Biochemist: The target is a bacterial nucleotidyltransferase: MNPKKRDNFLKALDSLEEAIALPIENQRDIAGIIKNFEFVYELGWKFLKAYLEDQGMESGSPKDVLTKAFQSKIINDEKIWLEIIQARNLSVHTYDRELAEKLVSNIKNDYMNSFRELKNIH

The starting design is an 87-residue minibinder: SPEEEAKAYWDDLKPLVDIMLDDALDDPDEEELKEDIDEIKEMVKEAFQLFMNSPDFEELFKSFDPEDVRKEIDEYFDEVIEKIENQ

In silico complex, binder last:
Amino acid sequence: MNPKKRDNFLKALDSLEEAIALPIENQRDIAGIIKNFEFVYELGWKFLKAYLEDQGMESGSPKDVLTKAFQSKIINDEKIWLEIIQARNLSVHTYDRELAEKLVSNIKNDYMNSFRELKNIH
Amino acid sequence: SPEEEAKAYWDDLKPLVDIMLDDALDDPDEEELKEDIDEIKEMVKEAFQLFMNSPDFEELFKSFDPEDVRKEIDEYFDEVIEKIENQ
Repeated sequence: MNPKKRDNFLKALDSLEEAIALPIENQRDIAGIIKNFEFVYELGWKFLKAYLEDQGMESGSPKDVLTKAFQSKIINDEKIWLEIIQARNLSVHTYDRELAEKLVSNIKNDYMNSFRELKNIH
Repeated sequence: SPEEEAKAYWDDLKPLVDIMLDDALDDPDEEELKEDIDEIKEMVKEAFQLFMNSPDFEELFKSFDPEDVRKEIDEYFDEVIEKIENQ
């Protein structure tokens, strides 16, 4: 296990936890949450990748990493993680207020628990 | 001012960028490290593009020349790369 990768993921996740706990007052808050989500996603799948490689498994793309993590019972819901991948790919084009607000809602309500599950990995 | 808002956003973003860079520096392969750093740099540039074009801020930034922001971002990442190559 690589403790630095876990520690970096947890730092970014803590930042996202703090951001979503505050009232959303303007578009800067929304932009901040979305970017923080993007960083948490990037650190999360790379943490999983490093963990799988430490277990002797080869891995490549984010989707490949997540599939193997699911098959190995490291994560519990492959479907939600595939939705997270799609959300990450769309986040860089989310200029519309309604789409940005929907993404923030999905992060808060649907995606956070999946990120929190990664805390169980040592 | 648009300059102050851009600076404030960068100041908020930079701690997360530092985490991403620290994570990338854990990679022993120099070619993969440079690709990761370029990827992080592009994420930062896209974050500014999204912020400056967001509904509440697009009017503020409409006449703003983003070159100064780009230079600051480029200089930050150039320092990171120079440190790697010269260490």

Where do they meet?

Structural biologist: Binder helix 1 runs from target Arg28 across Phe39 and Leu43 to Lys4 and Asn8. Helix 2 and the following loop reach target Lys35, Tyr95, Gln27 and Arg97. All structures and outcomes here are computed, not measured.

Biochemist: Would I regret ordering A47G?

Structural biologist: No, predicted binding improves. In helix 2, Ala47 rests against target Lys35, which glycine only grazes, while binder Asp56 gains a backbone hydrogen bond to target Gln27. Removing the methyl may let the helix settle better. A47G joins the parent sequence.

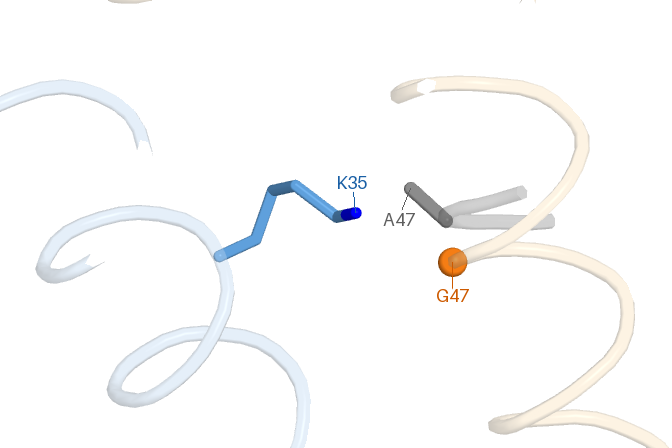
A47G beside target Lys35, with the old side chain gray, the new residue orange and the target blue. Throughout, dashed lines are the polar contacts of just the one model drawn; only those that persist from model to model count as bonds in the text.

Biochemist: Is L13K harmful or helpful?

Structural biologist: Very harmful, the predictions say. Leu13 in helix 1 touches target Lys35 and Phe39. Lysine trades Phe39 for target Gly32, and binder Ala8 and Asp12 lose target Arg28. A positive charge beside Lys35 probably compounds the lost hydrophobic contact.

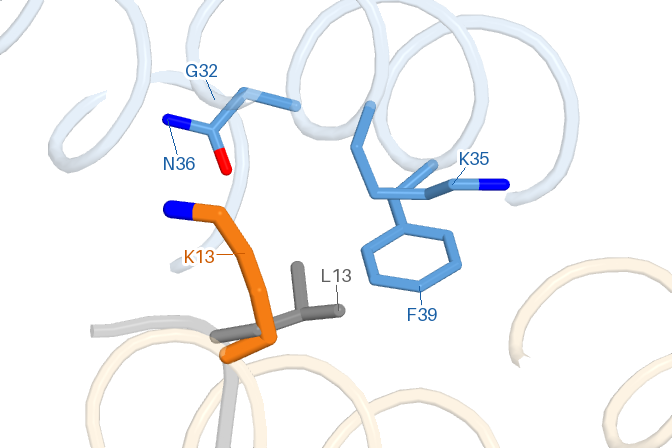
L13K with target Gly32, Lys35, Asn36 and Phe39.

Biochemist: How do D22S and E46A together affect the bound state?

Structural biologist: It is predicted to be destabilised. In helix 1, serine hydrogen-bonds to target Lys4 but loses Asp22's salt bridge there and its bond to target Asn8. In helix 2, alanine loses Glu46's contact with target Val92. Either mutation could be responsible.

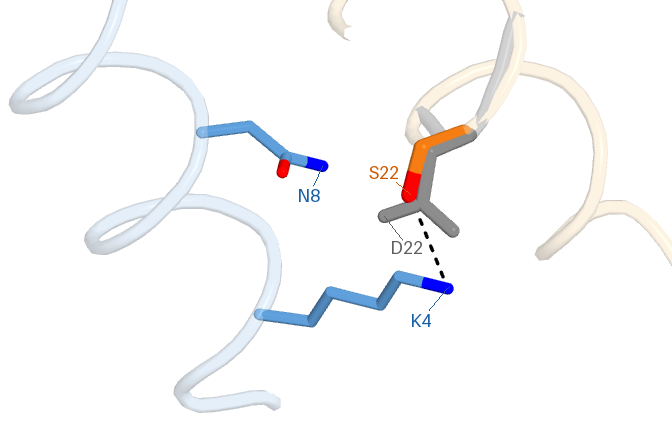
D22S with target Lys4 and Asn8.

Biochemist: Is D22N an order I'd regret?

Structural biologist: Not really; expected binding is about the same. Asparagine gives up the salt bridge but hydrogen-bonds to both target Lys4 and Asn8, suggesting the charge is dispensable. The parent sequence keeps Asp22.

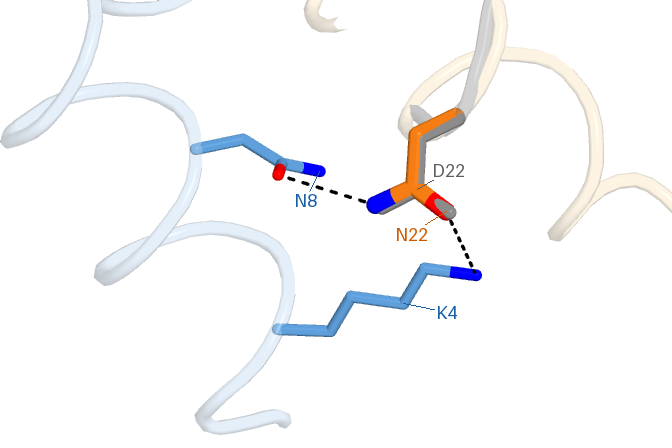
D22N with target Lys4 and Asn8.

Biochemist: Does L16E with E46D help or harm?

Structural biologist: It harms predicted binding. Leu16 in helix 1 contacts target Ala12, Asn36 and Phe39; glutamate retains only Phe39 and hydrogen-bonds to target Ser15. The shorter Asp46 loses target Val92. Both plausibly loosen the packing.

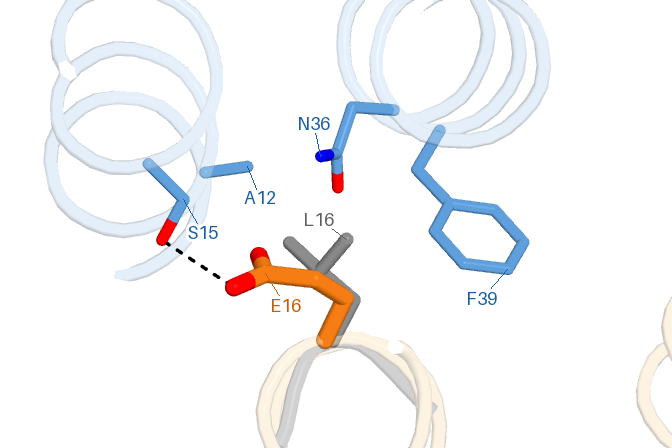
L16E with target Ala12, Ser15, Asn36 and Phe39.

Biochemist: What does V69L do to the bound state?

Structural biologist: Its computed stability is essentially unaltered. Neither side chain, over in helix 4, holds a target contact. Some contacts shift elsewhere, but the parent sequence stays.

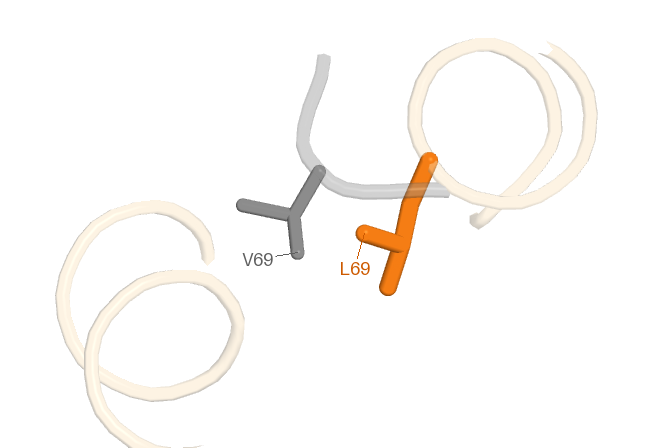
V69L, with no target residue close enough to draw.

Biochemist: Would I regret the D23L, F51V mutant?

Structural biologist: Probably; predicted binding is far worse. Asp23 in helix 1 makes a salt bridge with target Lys5 and a hydrogen bond to target Asn8, while Phe51 in helix 2 meets target Arg28. The mutant cannot be placed reliably, so there are no new contacts to explain why.

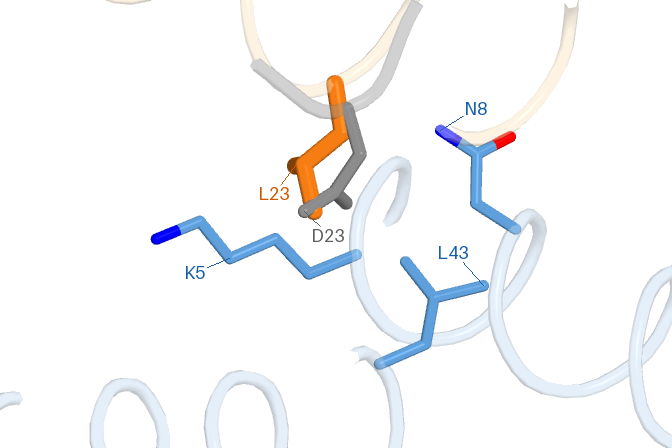
D23L with target Lys5, Asn8 and Leu43.

Biochemist: Is M43I with D56V helpful or harmful?

Structural biologist: Very harmful, as modelled. Met43 in helix 2 spans target Glu38, Phe39 and Glu42; isoleucine loses the glutamates. In the loop, valine forfeits Asp56's hydrogen bonds to target Gln27 and salt bridge to target Arg97. Lost reach and lost polarity may both matter.

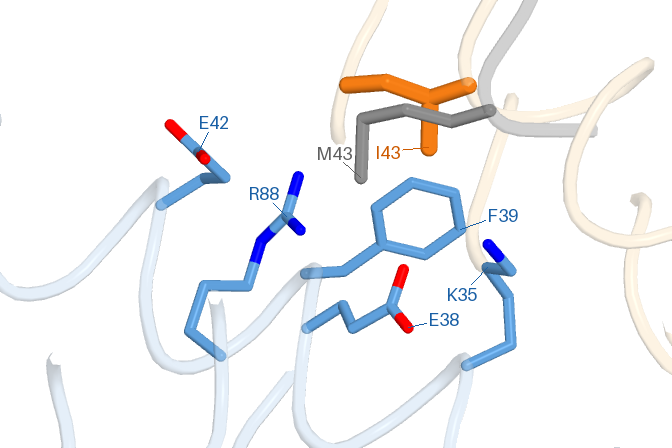
M43I with target Lys35, Glu38, Phe39 and Glu42.

Biochemist: How would you characterise the bound state with E46D and F51Y?

Structural biologist: Destabilised, by prediction. Tyrosine preserves Phe51's contact with target Arg28, but Asp46 again misses target Val92, and the binder loop loosens at target Gln27. Shortening Glu46 is a recurring suspect, though these pairs don't isolate it.

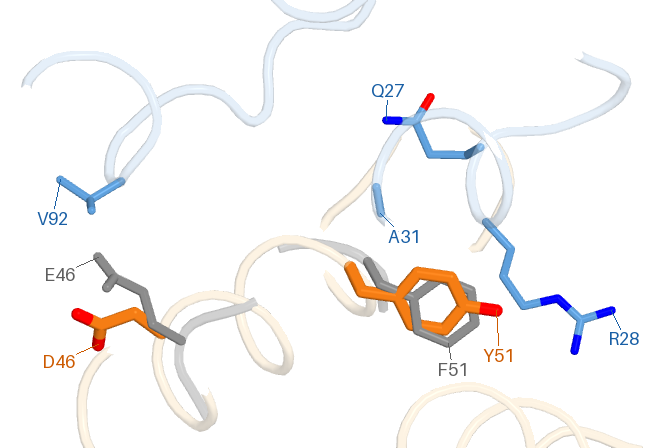
F51Y and E46D with target Gln27, Arg28, Ala31 and Val92.

Biochemist: Would I be sorry to order M43F?

Structural biologist: Probably; computed binding gets worse. The ring lies against target Lys35, Glu38 and Phe39 but loses methionine's contact with target Glu42, as isoleucine does. A flexible, unbranched chain seems to fit better.

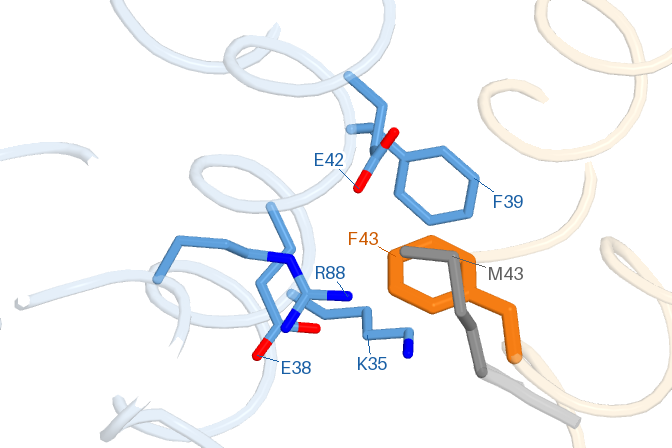
M43F with target Lys35, Glu38, Phe39 and Glu42.

Biochemist: Does M20E hurt or help?

Structural biologist: It hurts predicted binding badly. Met20 in helix 1 touches target Phe39, Glu42 and Leu43. Glutamate keeps only Phe39 and Leu43, and burying a carboxylate against those hydrophobic residues, near another acid, is probably costly.

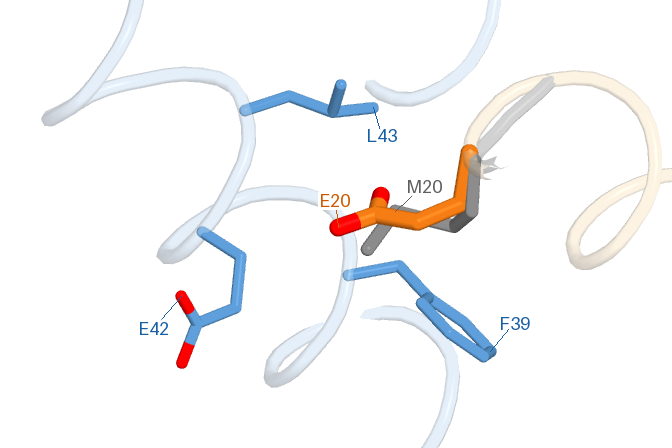
M20E with target Phe39, Glu42 and Leu43.

Biochemist: What is the impact of D23N with P55D on the bound state?

Structural biologist: It is predicted to be stabilised. Asn23 loses target Lys5 but retains target Asn8 and Leu43. In the loop, Pro55 simply touches target Gln27, whereas Asp55 hydrogen-bonds to it and to the backbones of target Tyr95 and Arg97. Replacing proline frees a backbone NH, which may help offset the nearby charge of target Asp96, though neither mutation can take sole credit. Both enter the parent sequence.

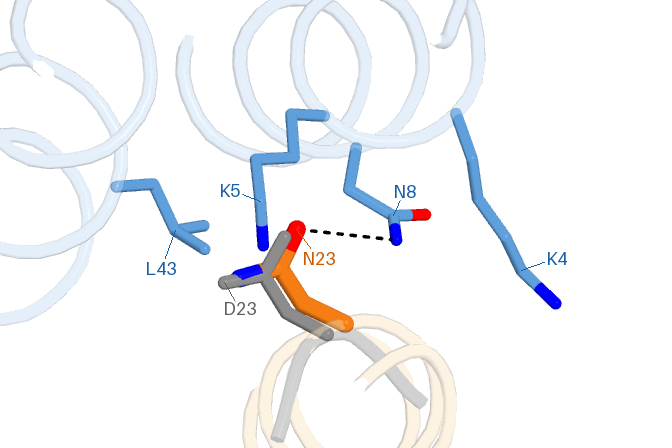
D23N with target Lys4, Lys5, Asn8 and Leu43.

Biochemist: Any regrets if I order D26G?

Structural biologist: Not really; modelled binding barely moves. Asp26, ending helix 1, hydrogen-bonds to target Asn2 and touches target Lys4. Glycine does neither, so these edge contacts appear expendable. The mutation isn't kept.

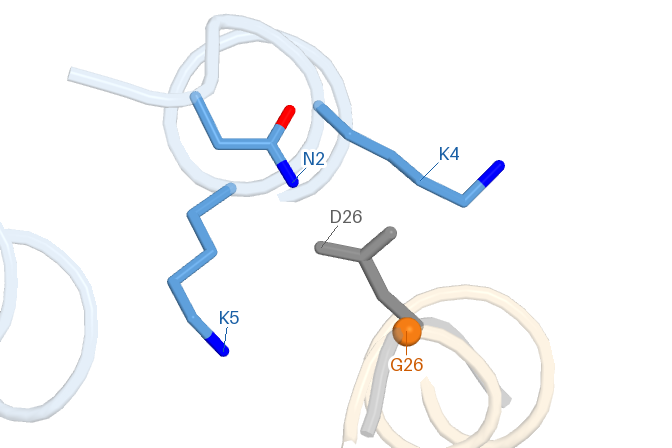
D26G with target Asn2, Lys4 and Lys5.

Biochemist: Is A8L with L16G harmful or helpful?

Structural biologist: Harmful, according to the prediction. Binder position 8, in helix 1, touches target Arg28 either way. Glycine loses Leu16's contact with target Asn36 and scarcely reaches target Phe39. It may also weaken the helix, making it the likelier cause.

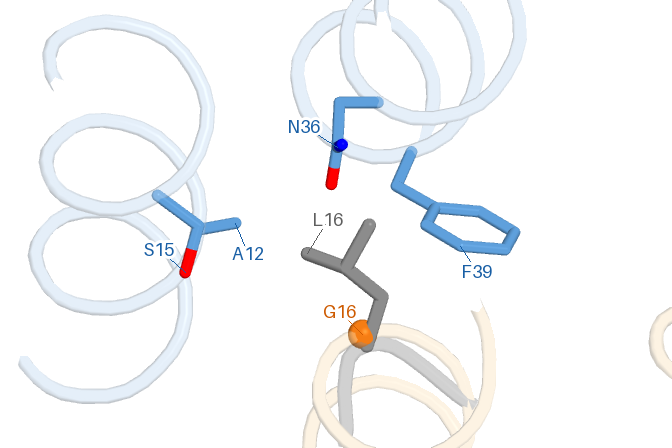
L16G with target Ala12, Ser15, Asn36 and Phe39.

Biochemist: How does the bound state respond to I19N with M20E?

Structural biologist: It is strongly destabilised, as computed. Asn19 in helix 1 keeps isoleucine's contacts with target Asn8 and Lys11, adding a hydrogen bond to the Asn8 backbone. But Glu20 again sits against target Phe39 and Leu43, which could suffice given its effect alone.

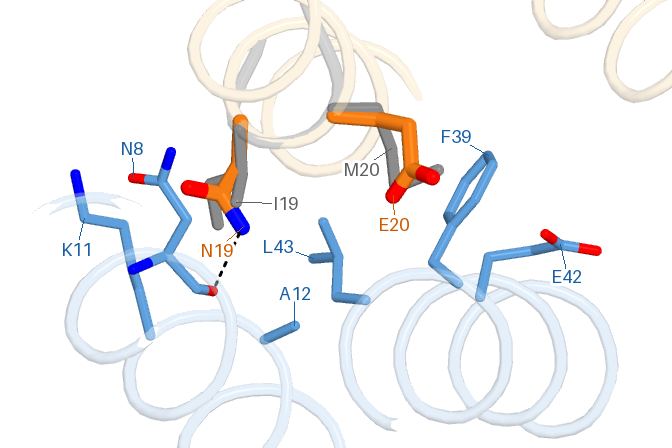
I19N and M20E with target Asn8, Lys11, Phe39 and Leu43.

Biochemist: Would I regret combining A8L and D22N?

Structural biologist: Not really; predicted binding is about level. Leu8, like alanine, touches target Arg28, although binder Asp12 loses its salt bridge there. Asn22 again hydrogen-bonds to target Lys4 and Asn8 without a charge. Neither is kept, but tolerance of Leu8 here further implicates L16G in the earlier pair.

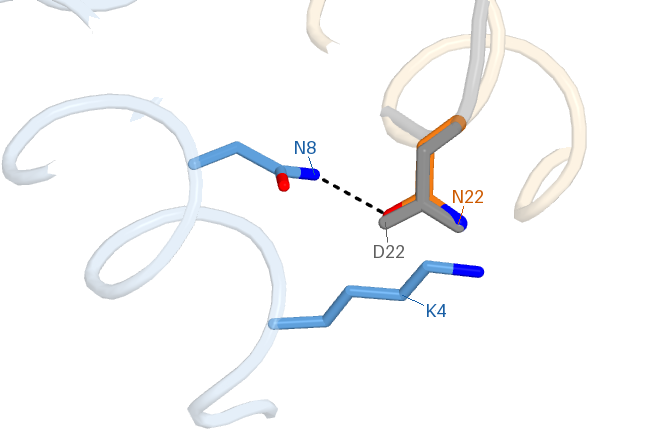
D22N beside target Lys4 and Asn8.

Biochemist: Do D26G and D27E help or harm?

Structural biologist: Neither, the predictions suggest. Gly26 again drops target Asn2 and Lys4, and binder loop position 27 has no lasting contact with either acid in place. The parent sequence stands.

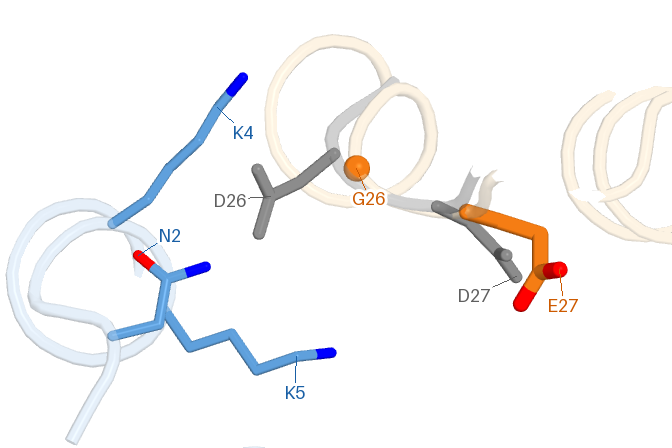
D26G and D27E with target Asn2, Lys4 and Lys5.

Biochemist: How would you describe D56Y's effect on the bound state?

Structural biologist: Destabilising, as modelled. Tyrosine still leans on target Gln27 but loses aspartate's hydrogen bonds there and the salt bridge to target Arg97. Binder Asp55 also loses its bond to Gln27. Bulk apparently cannot replace this polar network.

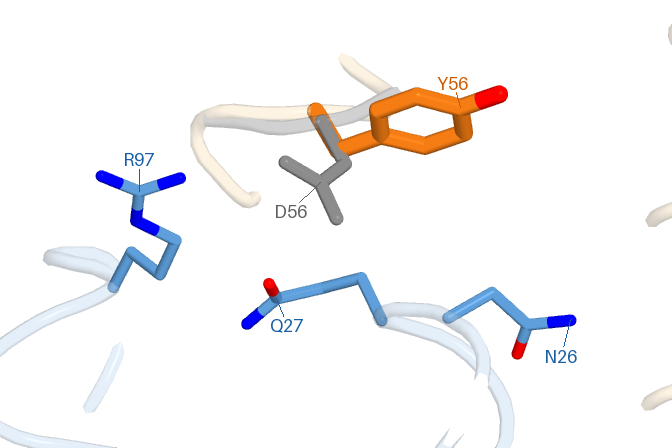
D56Y with target Asn26, Gln27 and Arg97.

Biochemist: Is Y9T something I'd regret ordering?

Structural biologist: Probably; expected binding gets much worse. Tyr9 in helix 1 lies against target Arg28, while threonine makes no stable contact. Binder Ala8 also loses Arg28, and binder Leu50 loses target Val92 and Tyr95, so the ring may help position both helices.

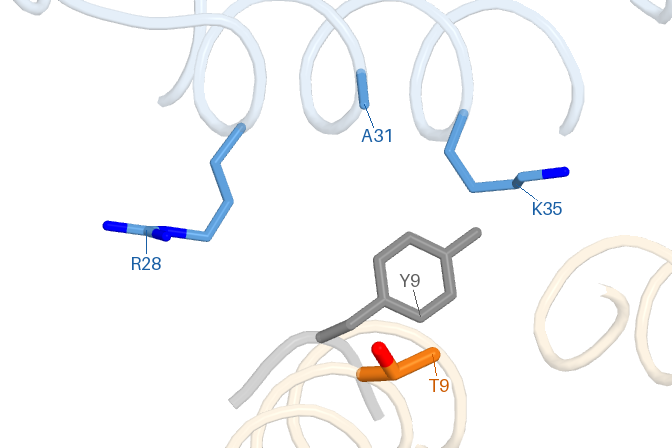
Y9T with target Arg28, Ala31 and Lys35.

Biochemist: Which design comes out best overall?

Structural biologist: The one carrying A47G, D23N and P55D, predicted to bind far better than the start: SPEEEAKAYWDDLKPLVDIMLDNALDDPDEEELKEDIDEIKEMVKEGFQLFMNSDDFEELFKSFDPEDVRKEIDEYFDEVIEKIENQ

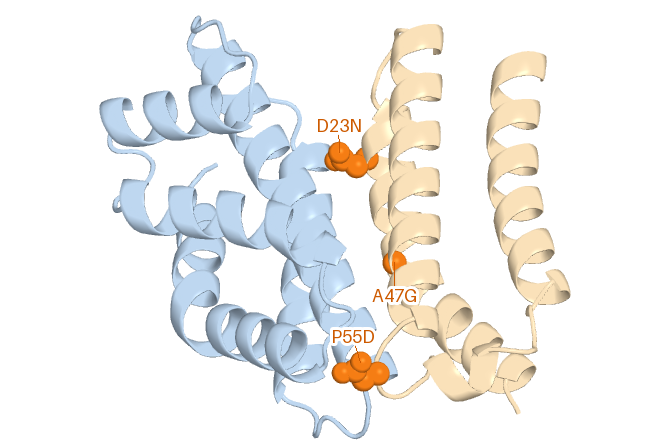
The final complex, target pale blue and binder pale orange, with the changes D23N, A47G and P55D as orange spheres.

Biochemist: So what does this target want from a binder?

Structural biologist: The predictions favor hydrophobic side chains around target Phe39: binder Leu13, Leu16, Met20 and a flexible Met43. They also favor tiny Gly47 beside target Lys35 and aromatic Tyr9 against target Arg28.

Around that core, they favor polar partners: binder Asp56 for target Gln27 and Arg97, Asn23 and Asp55 as a pair, and aspartate or asparagine at binder position 22 for target Lys4 and Asn8. Binder Glu46 and Phe51 seem worth keeping, on weaker evidence, while positions 8, 26, 27 and 69 look tolerant.

They argue against lysine at binder position 13, glutamate at 20, rings at 43 or 56, and shrinking Tyr9 or, probably, Leu16.